# Designing a minibinder for a DUF488 domain-containing protein

The target is a DUF488 domain-containing protein from the TACK group.

Target sequence: MPFLLEVPKLLLVYDVGYGALKNVDTLIELLKSKGVEVVVDVRAFPKSKKPGFSGDELKGILEVNGIKYVWLGDRLGGYRSEGYEKYMESDAFRSGMKILLDVISKEKACLLCLEKRRRYCHRRFIVNELKKLGFEVRDLVEDREDV

Starting binder, 66 residues: MTFEEYKAEAERLIRENPDSPRLREAYRVALRLARKVGDPEMAEIVGRLLLRALREILEAERRAAQ

Predicted complex (target, then binder):
């Protein structure tokens, strides 16, 4: 039995890959419509040719719109030579998850990465860990649990 | 706040709302998780999540009654 199945969906986290989005304005509209208060960027290298989506640009845009930005790519980012699943056994990953859980325990959050589909992104592993703890994780674009 | 302080507040909310069995279920789940983690910082996070969940349950139930 997943923990917290019978708790209201107010223990809710969103995730998104900006590859699913036309532009940064679309991201802002979706975040505001869902009441998201903080974006947690889990890209190891938060750089993008897509305007507004490099980490420094995105932080500024989000903050002007009243949404906090936290980069956790140092601990939760991809590009792990041993493979992400092995990396998940490390103290660095555990530390990243503690920081993530502290953030989402206080404010409604959305994880952000590049890949349109969760299954093609290392974020799928982070999402699975959150689900084990009883969170409902919804795709920001589809606003549903399945991805 | 410590896990024990969050737990005490959750127990107060449950006592004050005896007609809401969902509060007791959330409490039981959170206690199991807190025992499992073993780390005081994680236990504090679990306690904060519990209290937030109880408040949201009560707000949802209040809204549904209107």
């Amino acid at each position: 039995m997943p923990f917290l199945l019978e708790v209201p969906k107010l223990l809710l986290v969103y995730d998104v890959g900006y590859g699913a989005l036309k532009n940064v304005d679309t991201l802002i509209e979706l975040l505001k419509s869902k009441g998201v208060e903080v974006v947690v960027d889990v890209r190891a290298f938060p750089k993008s040719k897509k305007p507004g989506f490099s980490g420094d640009e995105l932080k500024g845009i989000l903050e002007v719109n009243g949404i906090k930005y936290v980069w956790l790519g140092d601990r939760l980012g991809g590009y792990r030579s041993e493979g992400y699943e092995k990396y998940m056994e490390s103290d660095a990953f555990r530390s990243g998850m503690k920081i993530l859980l502290d953030v989402i325990s206080k404010e409604k959050a959305c994880l952000l990465c590049l890949e349109k589909r969760r299954r093609y992104c290392h974020r799928r592993f982070i999402v699975n860990e959150l689900k084990k703890l009883g969170f409902e994780v919804r795709d920001l674009v589809e606003d549903r649990e399945d991805v | 706040m410590t896990f024990e302080e969050y737990k005490a507040e959750a127990e107060r909310l449950i006592r004050e709302n005896p007609d809401s069995p969902r509060l007791r279920e959330a409490y039981r789940v959170a206690l199991r998780l807190a025992r499992k983690v073993g780390d005081p910082e994680m236990a504090e996070i679990v306690g904060r999540l519990l209290l937030r969940a109880l408040r949201e349950i009560l707000e949802a139930e209040r809204r549904a009654a209107q």

Every structure and outcome here is a model's prediction about the interface, and none comes from a laboratory measurement.

## Along the binder's helices 2 and 3

Step 1 gives the binder isoleucine in place of Leu33, tyrosine in place of Arg48 and aspartate in place of Glu56. It ranks worse than the starting design, which remains the reference, and the model cannot place it reliably on the target.

In the reference, Leu33 on helix 2 rests against the target's Leu133. On helix 3, Glu56 only grazes the target's Leu10, while Arg48 forms a salt bridge with the target's Asp102 and a hydrogen bond with its Ser105. Tyrosine cannot supply that positive charge, a plausible cost, though any of the mutations could contribute.

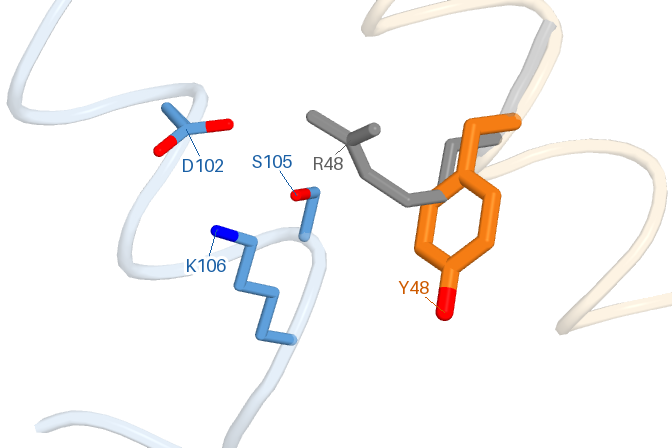
Tyrosine in place of Arg48 near the target's Asp102, Ser105 and Lys106, with the old side chain gray, the new one orange and target residues blue. These views use one predicted model apiece and draw its polar contacts as dashes; a bond that most other predictions lack is treated as absent in the text.

Step 2 brings asparagine in place of Lys36, aspartate in place of Ala53 and phenylalanine in place of Ile57. The result is inferior by the score, and its position on the target is uncertain. The original residues do little: Lys36 brushes the target's Phe3, Ala53 brushes its Leu11, and Ile57 has no lasting contact. A carboxylate beside a leucine may be unwelcome, but this step cannot single it out.

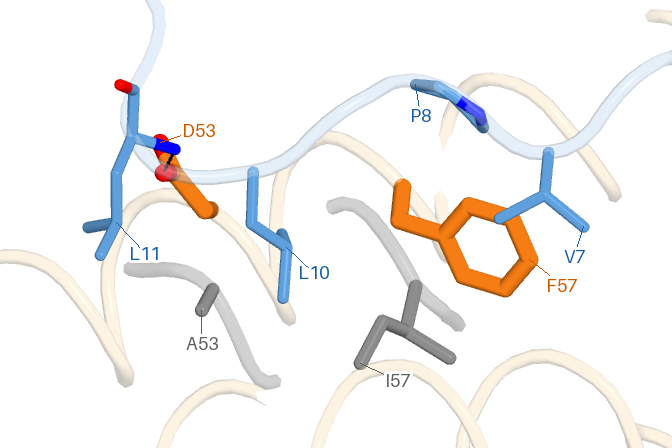
Aspartate in place of Ala53 and phenylalanine in place of Ile57, with the target's Val7, Pro8, Leu10 and Leu11.

With histidine in place of Glu25, valine in place of Ile45 and aspartate in place of Arg48, step 3 ranks worse and finds no dependable docking. Glu25 is marginal, but Ile45 lies against the target's Leu101 and Asp102, and valine offers less surface to do so. Aspartate at 48 would also face Asp102 with a like charge, so both helix 3 mutations are suspects.

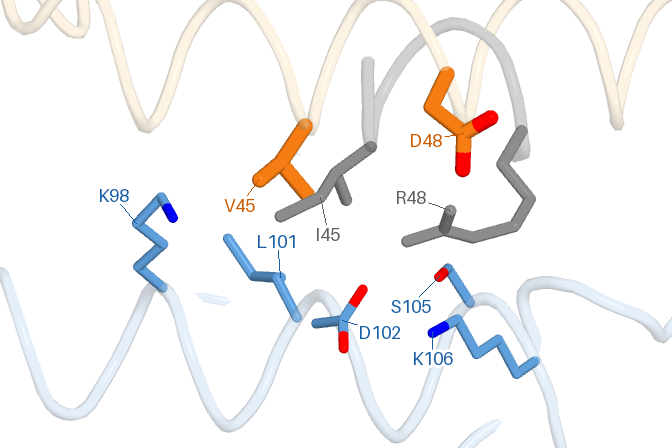
Valine in place of Ile45 and aspartate in place of Arg48, with the target's Lys98, Leu101, Asp102, Ser105 and Lys106.

Step 4 has a single mutation, lysine in place of Glu56, and it ranks worse. The model is no longer sure where the binder sits. Since the glutamate hardly reaches the target's Leu10, the contacts do not explain why reversing its charge matters.

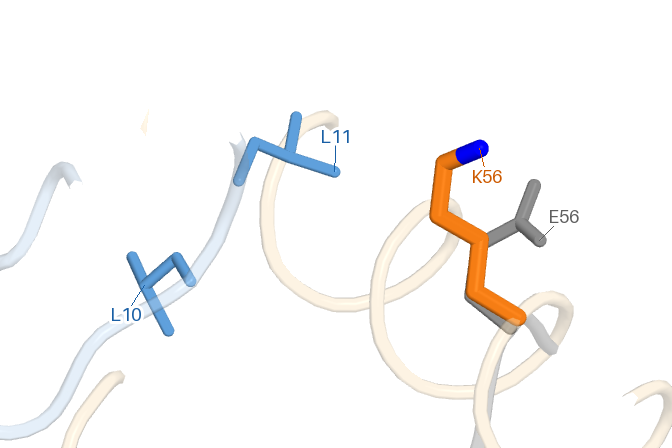
Lysine in place of Glu56, with the target's Leu10 and Leu11.

## Around the target's Pro8, Asp102 and Ile104

In step 5, alanine in place of Arg22 and valine in place of Ala26 leave the ranking about level, so the reference stays. Shortening residue 22 gives up its contact with the target's Pro8. Where Ala26 skims the target's Val7, valine skims Pro8, Lys9 and Leu10. The binder's Val29 also leaves the target's Leu4, suggesting that these helix 2 contacts can be rearranged at little net cost.

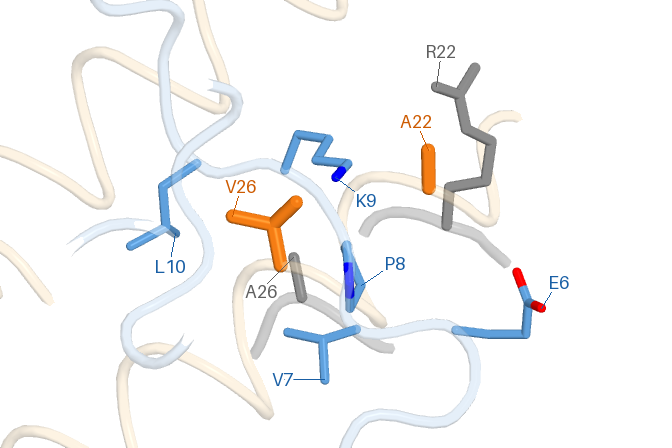
Valine in place of Ala26 and alanine in place of Arg22, beside the target's stretch from Glu6 to Leu10.

Step 6, with aspartate in place of Arg22 and aspartate in place of Pro40, ranks about the same and is not kept. Neither aspartate holds a contact, so residue 22 again lets go of the target's Pro8. Elsewhere, the binder's Glu25, Glu41 and Leu49 meet the target's Pro8, Lys98 and Ile104 respectively, while Val29 loses Leu4. The gains and losses may simply balance.

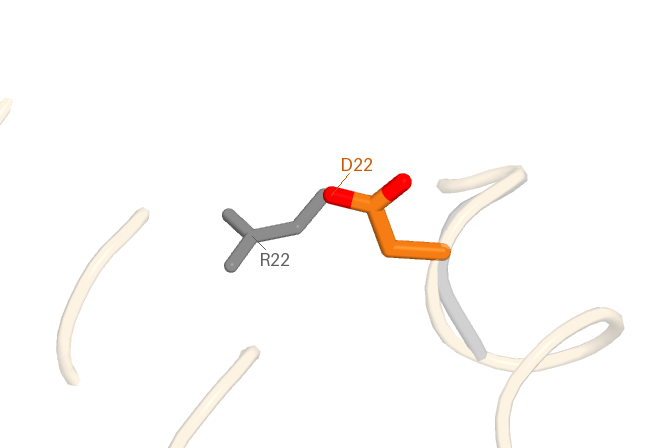
Aspartate in place of Arg22, with the old binder laid onto the new pose and no target residue near enough to draw.

Step 7 combines arginine in place of Lys36, asparagine in place of Ile45 and glutamate in place of Arg48. By the score it is inferior, with no trustworthy placement. Residue 36 keeps its charge, so the more drastic changes are on helix 3: a polar amide replaces the hydrocarbon against the target's Leu101, and an acid replaces the partner of its Asp102. Either could be responsible.

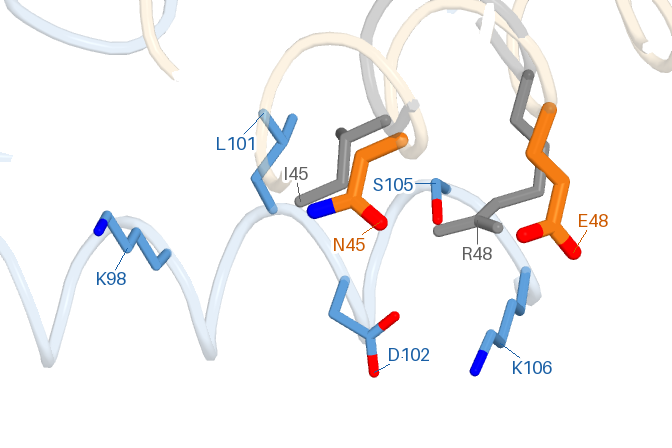
Asparagine in place of Ile45 and glutamate in place of Arg48, with the target's Lys98, Leu101, Asp102, Ser105 and Lys106.

Tyrosine in place of Arg52, alone in step 8, ranks worse and leaves the docking unresolved. The arginine, on helix 3, donates a hydrogen bond to the backbone of the target's Ile104. A long, flexible side chain with a charged tip suits a backbone carbonyl, and a rigid ring probably cannot reach it in the same way.

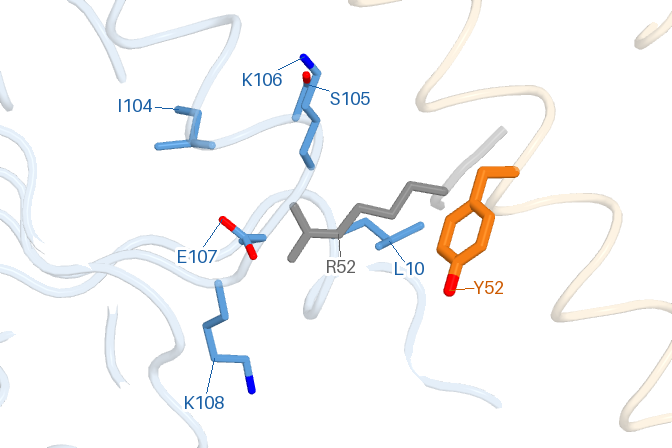
Tyrosine in place of Arg52, with the target's Leu10 and Ile104 through Lys108.

Step 9 puts aspartate in place of Arg32 on helix 2, ranks better and becomes the reference. The arginine lies against the target's Phe3, whereas the aspartate has no persistent partner, and the binder's Val29 comes away from the target's Leu4 too. Lost contacts do not explain a gain, but they suggest that gripping the target's extreme N-terminus is unnecessary.

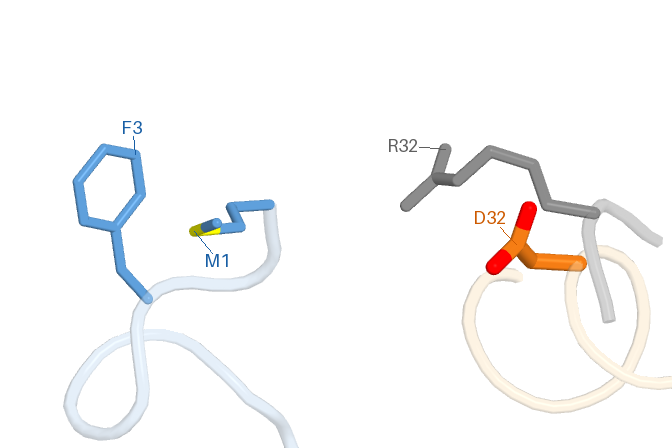
Aspartate in place of Arg32, with the target's Met1 and Phe3.

## Helix 3 beside the target's Ser105

Step 10 introduces glutamate in place of Met42, serine in place of Arg48 and serine in place of Arg52. It ranks far worse, and the model cannot settle on an arrangement. In the reference, Met42 covers the target's Lys98 and Leu101, Arg48 pairs with its Asp102, and Arg52 bonds to its Ile104 backbone while lying along Leu11 and Glu107. Serines are likely too short for these jobs, and glutamate is a poor match for a leucine, but their separate costs are unknown.

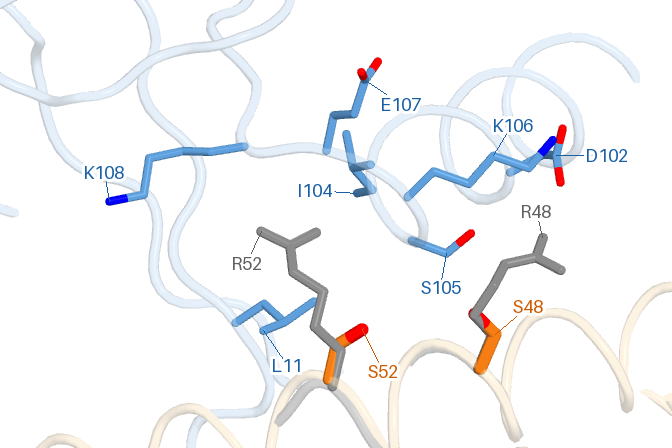
Serines in place of Arg52 and Arg48, laid onto the earlier design's pose, with the target's Leu11, Asp102 and Ile104 through Lys108.

Phenylalanine in place of Arg52 makes step 11 far inferior by the score, again without a reliable docking. This side chain has no hydrogen-bond donor for the backbone of the target's Ile104. Taken with the tyrosine result, it implies that aromatic bulk is no substitute for arginine's reach and polar tip.

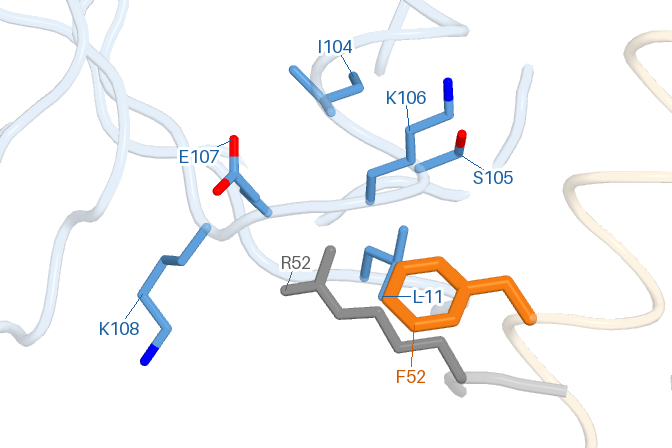
Phenylalanine in place of Arg52, with the target's Leu11 and Ile104 through Lys108.

Step 12 uses valine in place of Ala26, aspartate in place of Glu41 and isoleucine in place of Leu49. It ranks far better, and all three mutations carry into the new reference.

Leu49 touches the target's Ser105 and Phe135; isoleucine keeps both and adds Leu10 and Leu11. Branching closer to the backbone may fit this largely hydrophobic patch more snugly. Asp41 preserves the glutamate's salt bridge with the target's Lys98 and also nestles against that lysine, while Val26 only skims the target's Pro8 to Leu10. Ile49 is an appealing explanation, but it is never tested alone.

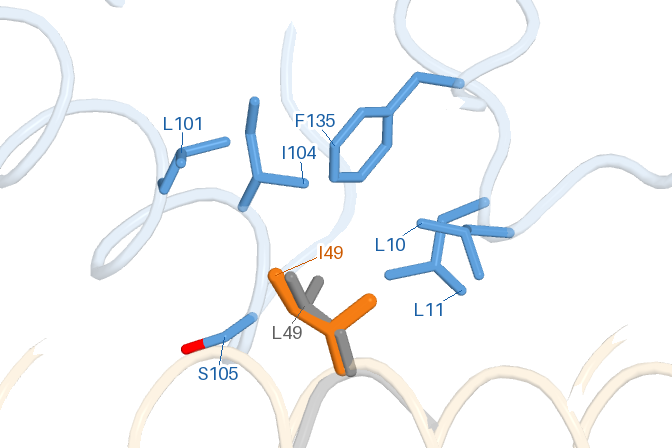
Isoleucine in place of Leu49, with the target's Leu10, Leu11, Leu101, Ile104, Ser105 and Phe135.

For step 13 the binder takes tyrosine in place of Arg22, serine in place of Leu33 and tryptophan in place of Arg52. It ranks far worse, with its placement in doubt. Arg22 only brushes the target's Lys9, but serine removes the hydrophobic side chain that meets its Leu133. Arg52 by now bonds to the backbones of the target's Ile104 and Glu107, and a setback with tryptophan fits the other aromatics, although the mutations cannot be separated.

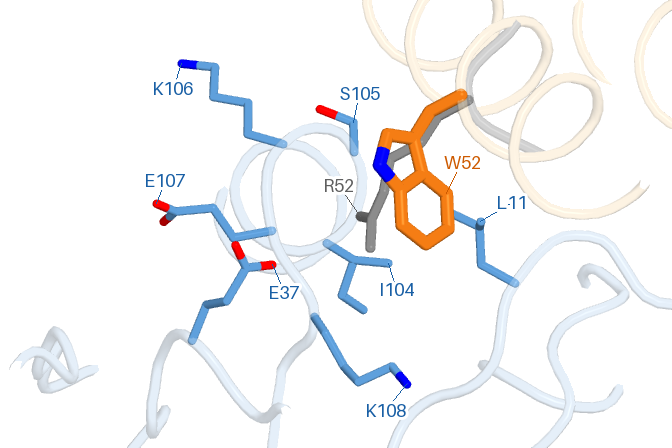
Tryptophan in place of Arg52, laid onto the earlier design's pose, with the target's Leu11, Glu37 and Ile104 through Lys108.

## Around the target's Leu10 and Leu11

Step 14, asparagine in place of Ala30, is far inferior by the score. The alanine on helix 2 just reaches the target's Leu10, while the asparagine keeps no contact and the binder shifts. Its Glu25 loses the target's Pro8, and its Val29 loses Leu10. Perhaps a larger, polar side chain cannot fit here without displacing its neighbors.

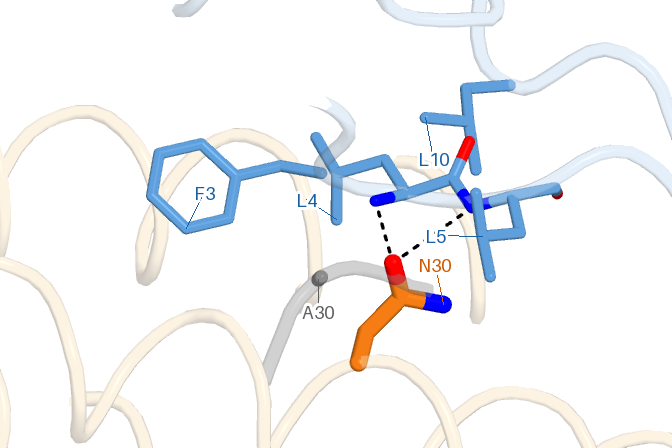
Asparagine in place of Ala30, with the target's Phe3, Leu4, Leu5 and Leu10.

Isoleucine in place of Leu33, glycine in place of Asp39 and alanine in place of Arg48 make up step 15, which ranks far worse and has no dependable placement. Asp39, in the loop before helix 3, forms a salt bridge with the target's Lys98. Neither that bridge nor the one from Arg48 to the target's Asp102 is possible with the new residues. This probably matters, though the reshaped side chain facing the target's Leu133 could too.

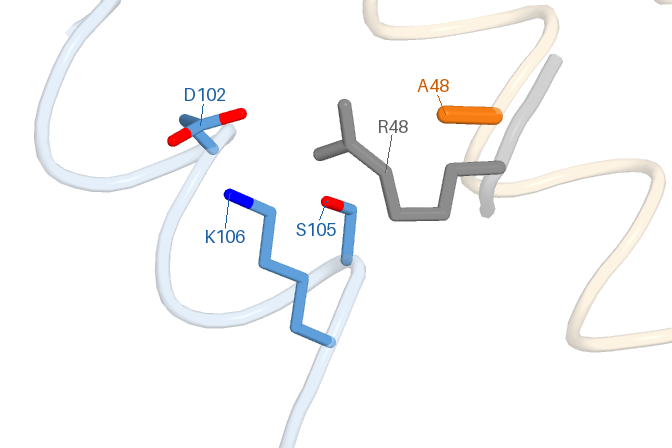
Alanine in place of Arg48, with the target's Asp102, Ser105 and Lys106.

Step 16 tries aspartate in place of Glu56 by itself, and it ranks worse. Both side chains just graze the target's Leu11, so the contacts offer no reason. Aspartate keeps the charge and still falls short, so charge alone cannot account for both this result and that of lysine.

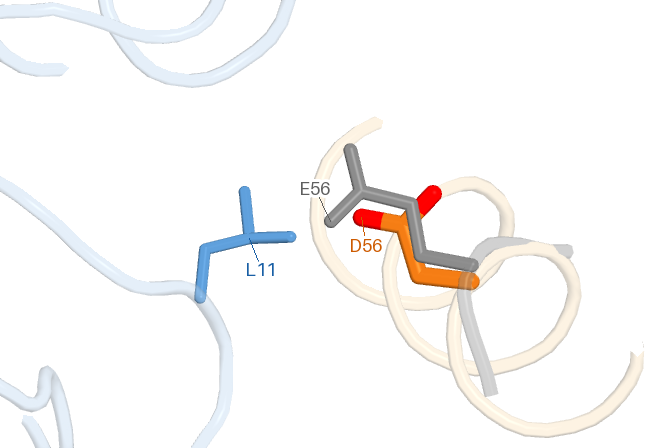
Aspartate in place of Glu56, with the target's Leu11.

With valine in place of Arg48 and glutamate in place of Ile49, step 17 ranks far worse, and the model cannot place the binder with confidence. Valine can form neither the salt bridge to the target's Asp102 nor the hydrogen bond to its Ser105. Glutamate would put a charge among the target's Leu10, Leu11 and Phe135, where shedding water is likely to be costly.

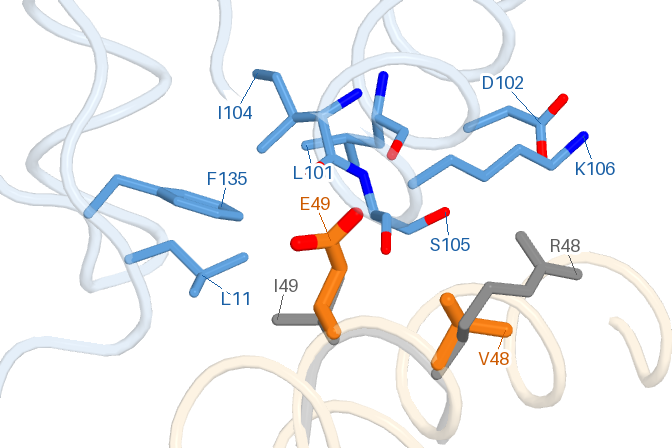
Glutamate in place of Ile49 and valine in place of Arg48, laid onto the earlier design's pose, with the target's Leu11, Leu101, Asp102, Ile104, Ser105, Lys106 and Phe135.

Step 18 pairs serine in place of Ile49 with tyrosine in place of Glu56. The score finds it far inferior, and its docking is uncertain. A small, polar serine would leave the patch around the target's Leu10, Leu11 and Phe135 poorly filled. Yet other mutations at 56 rank worse on their own, so the tyrosine may share the blame.

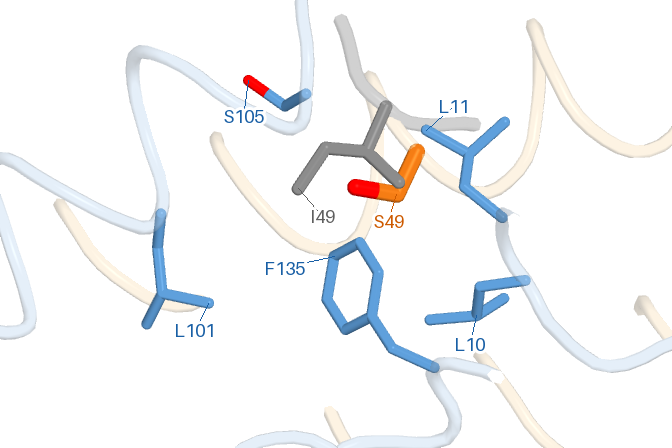
Serine in place of Ile49, with the target's Leu10, Leu11, Leu101, Ser105 and Phe135.

In step 19, alanine in place of Arg22 and glutamine in place of Val29 rank better, giving a new reference. Val29 leans on the target's Pro8 and Leu10; glutamine keeps the Leu10 contact and hydrogen-bonds to the Pro8 backbone, a role that suits its amide. Ala22 settles against Pro8, whereas the arginine only brushes the target's Lys9.

The binder's Val26 and Leu33 gain contacts with the target's Pro8 and Leu10 respectively, and its Lys36 bonds to the target's Lys132 backbone. In exchange, Asp41 loses its salt bridge with the target's Lys98, and Arg52 its bond to the Glu107 backbone. Better seating of helix 2 may outweigh those losses, though neither mutation is isolated.

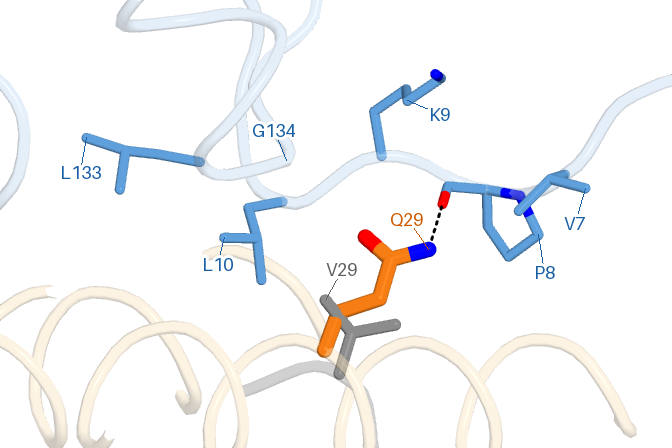
Glutamine in place of Val29, with the target's Val7, Pro8, Lys9, Leu10, Leu133 and Gly134.

## The whole interface

The design from step 19 is the best overall. It ranks far better than the start, and its interface is predicted with confidence. It carries Asp32 from step 9, Val26, Asp41 and Ile49 from step 12, and Ala22 and Gln29 from step 19.

Final binder: MTFEEYKAEAERLIRENPDSPALREVYRQALDLARKVGDPDMAEIVGRILLRALREILEAERRAAQ

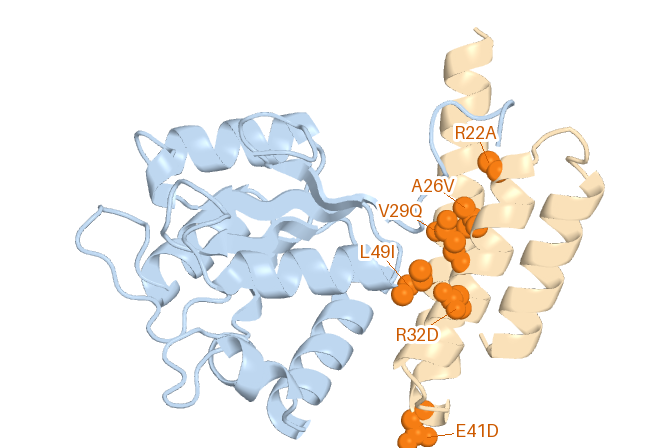
The whole final complex, with the target pale blue, the binder pale orange and the side chains that differ from the start as orange spheres.

## What this target wants from a binder

The predictions favor a hydrophobic center on helix 3. The binder's Ile49 meets the target's Leu10, Leu11, Ser105 and Phe135, with a small Ala53 beside the two leucines. The binder's Met42 and Ile45 cover the target's Leu101.

Around that center, they favor long or charged side chains with specific partners: Arg52 for the backbone of the target's Ile104 and Ser105, Arg48 for its Asp102 and Ser105, and Asp39 for its Lys98. The evidence is most direct for Arg52, since positions 48 and 39 change only alongside others.

On helix 2, the favored design sets compact Ala22 and Val26, along with Glu25, against the target's Pro8, and offers Gln29 to that proline's backbone. The binder's Leu33 covers the target's Leu10, Leu133 and Phe135, and Lys36 reaches the backbone of its Lys132. Position 32 does better as aspartate than as arginine, without needing a target contact.

The predictions argue against aromatics at binder position 52, asparagine at 30, and lysine or aspartate at 56, even though the original residues at 30 and 56 scarcely meet the target. With less certainty, they also discourage giving up Arg48 or putting polar side chains at the hydrophobic positions 33, 42, 45, 49 and 53.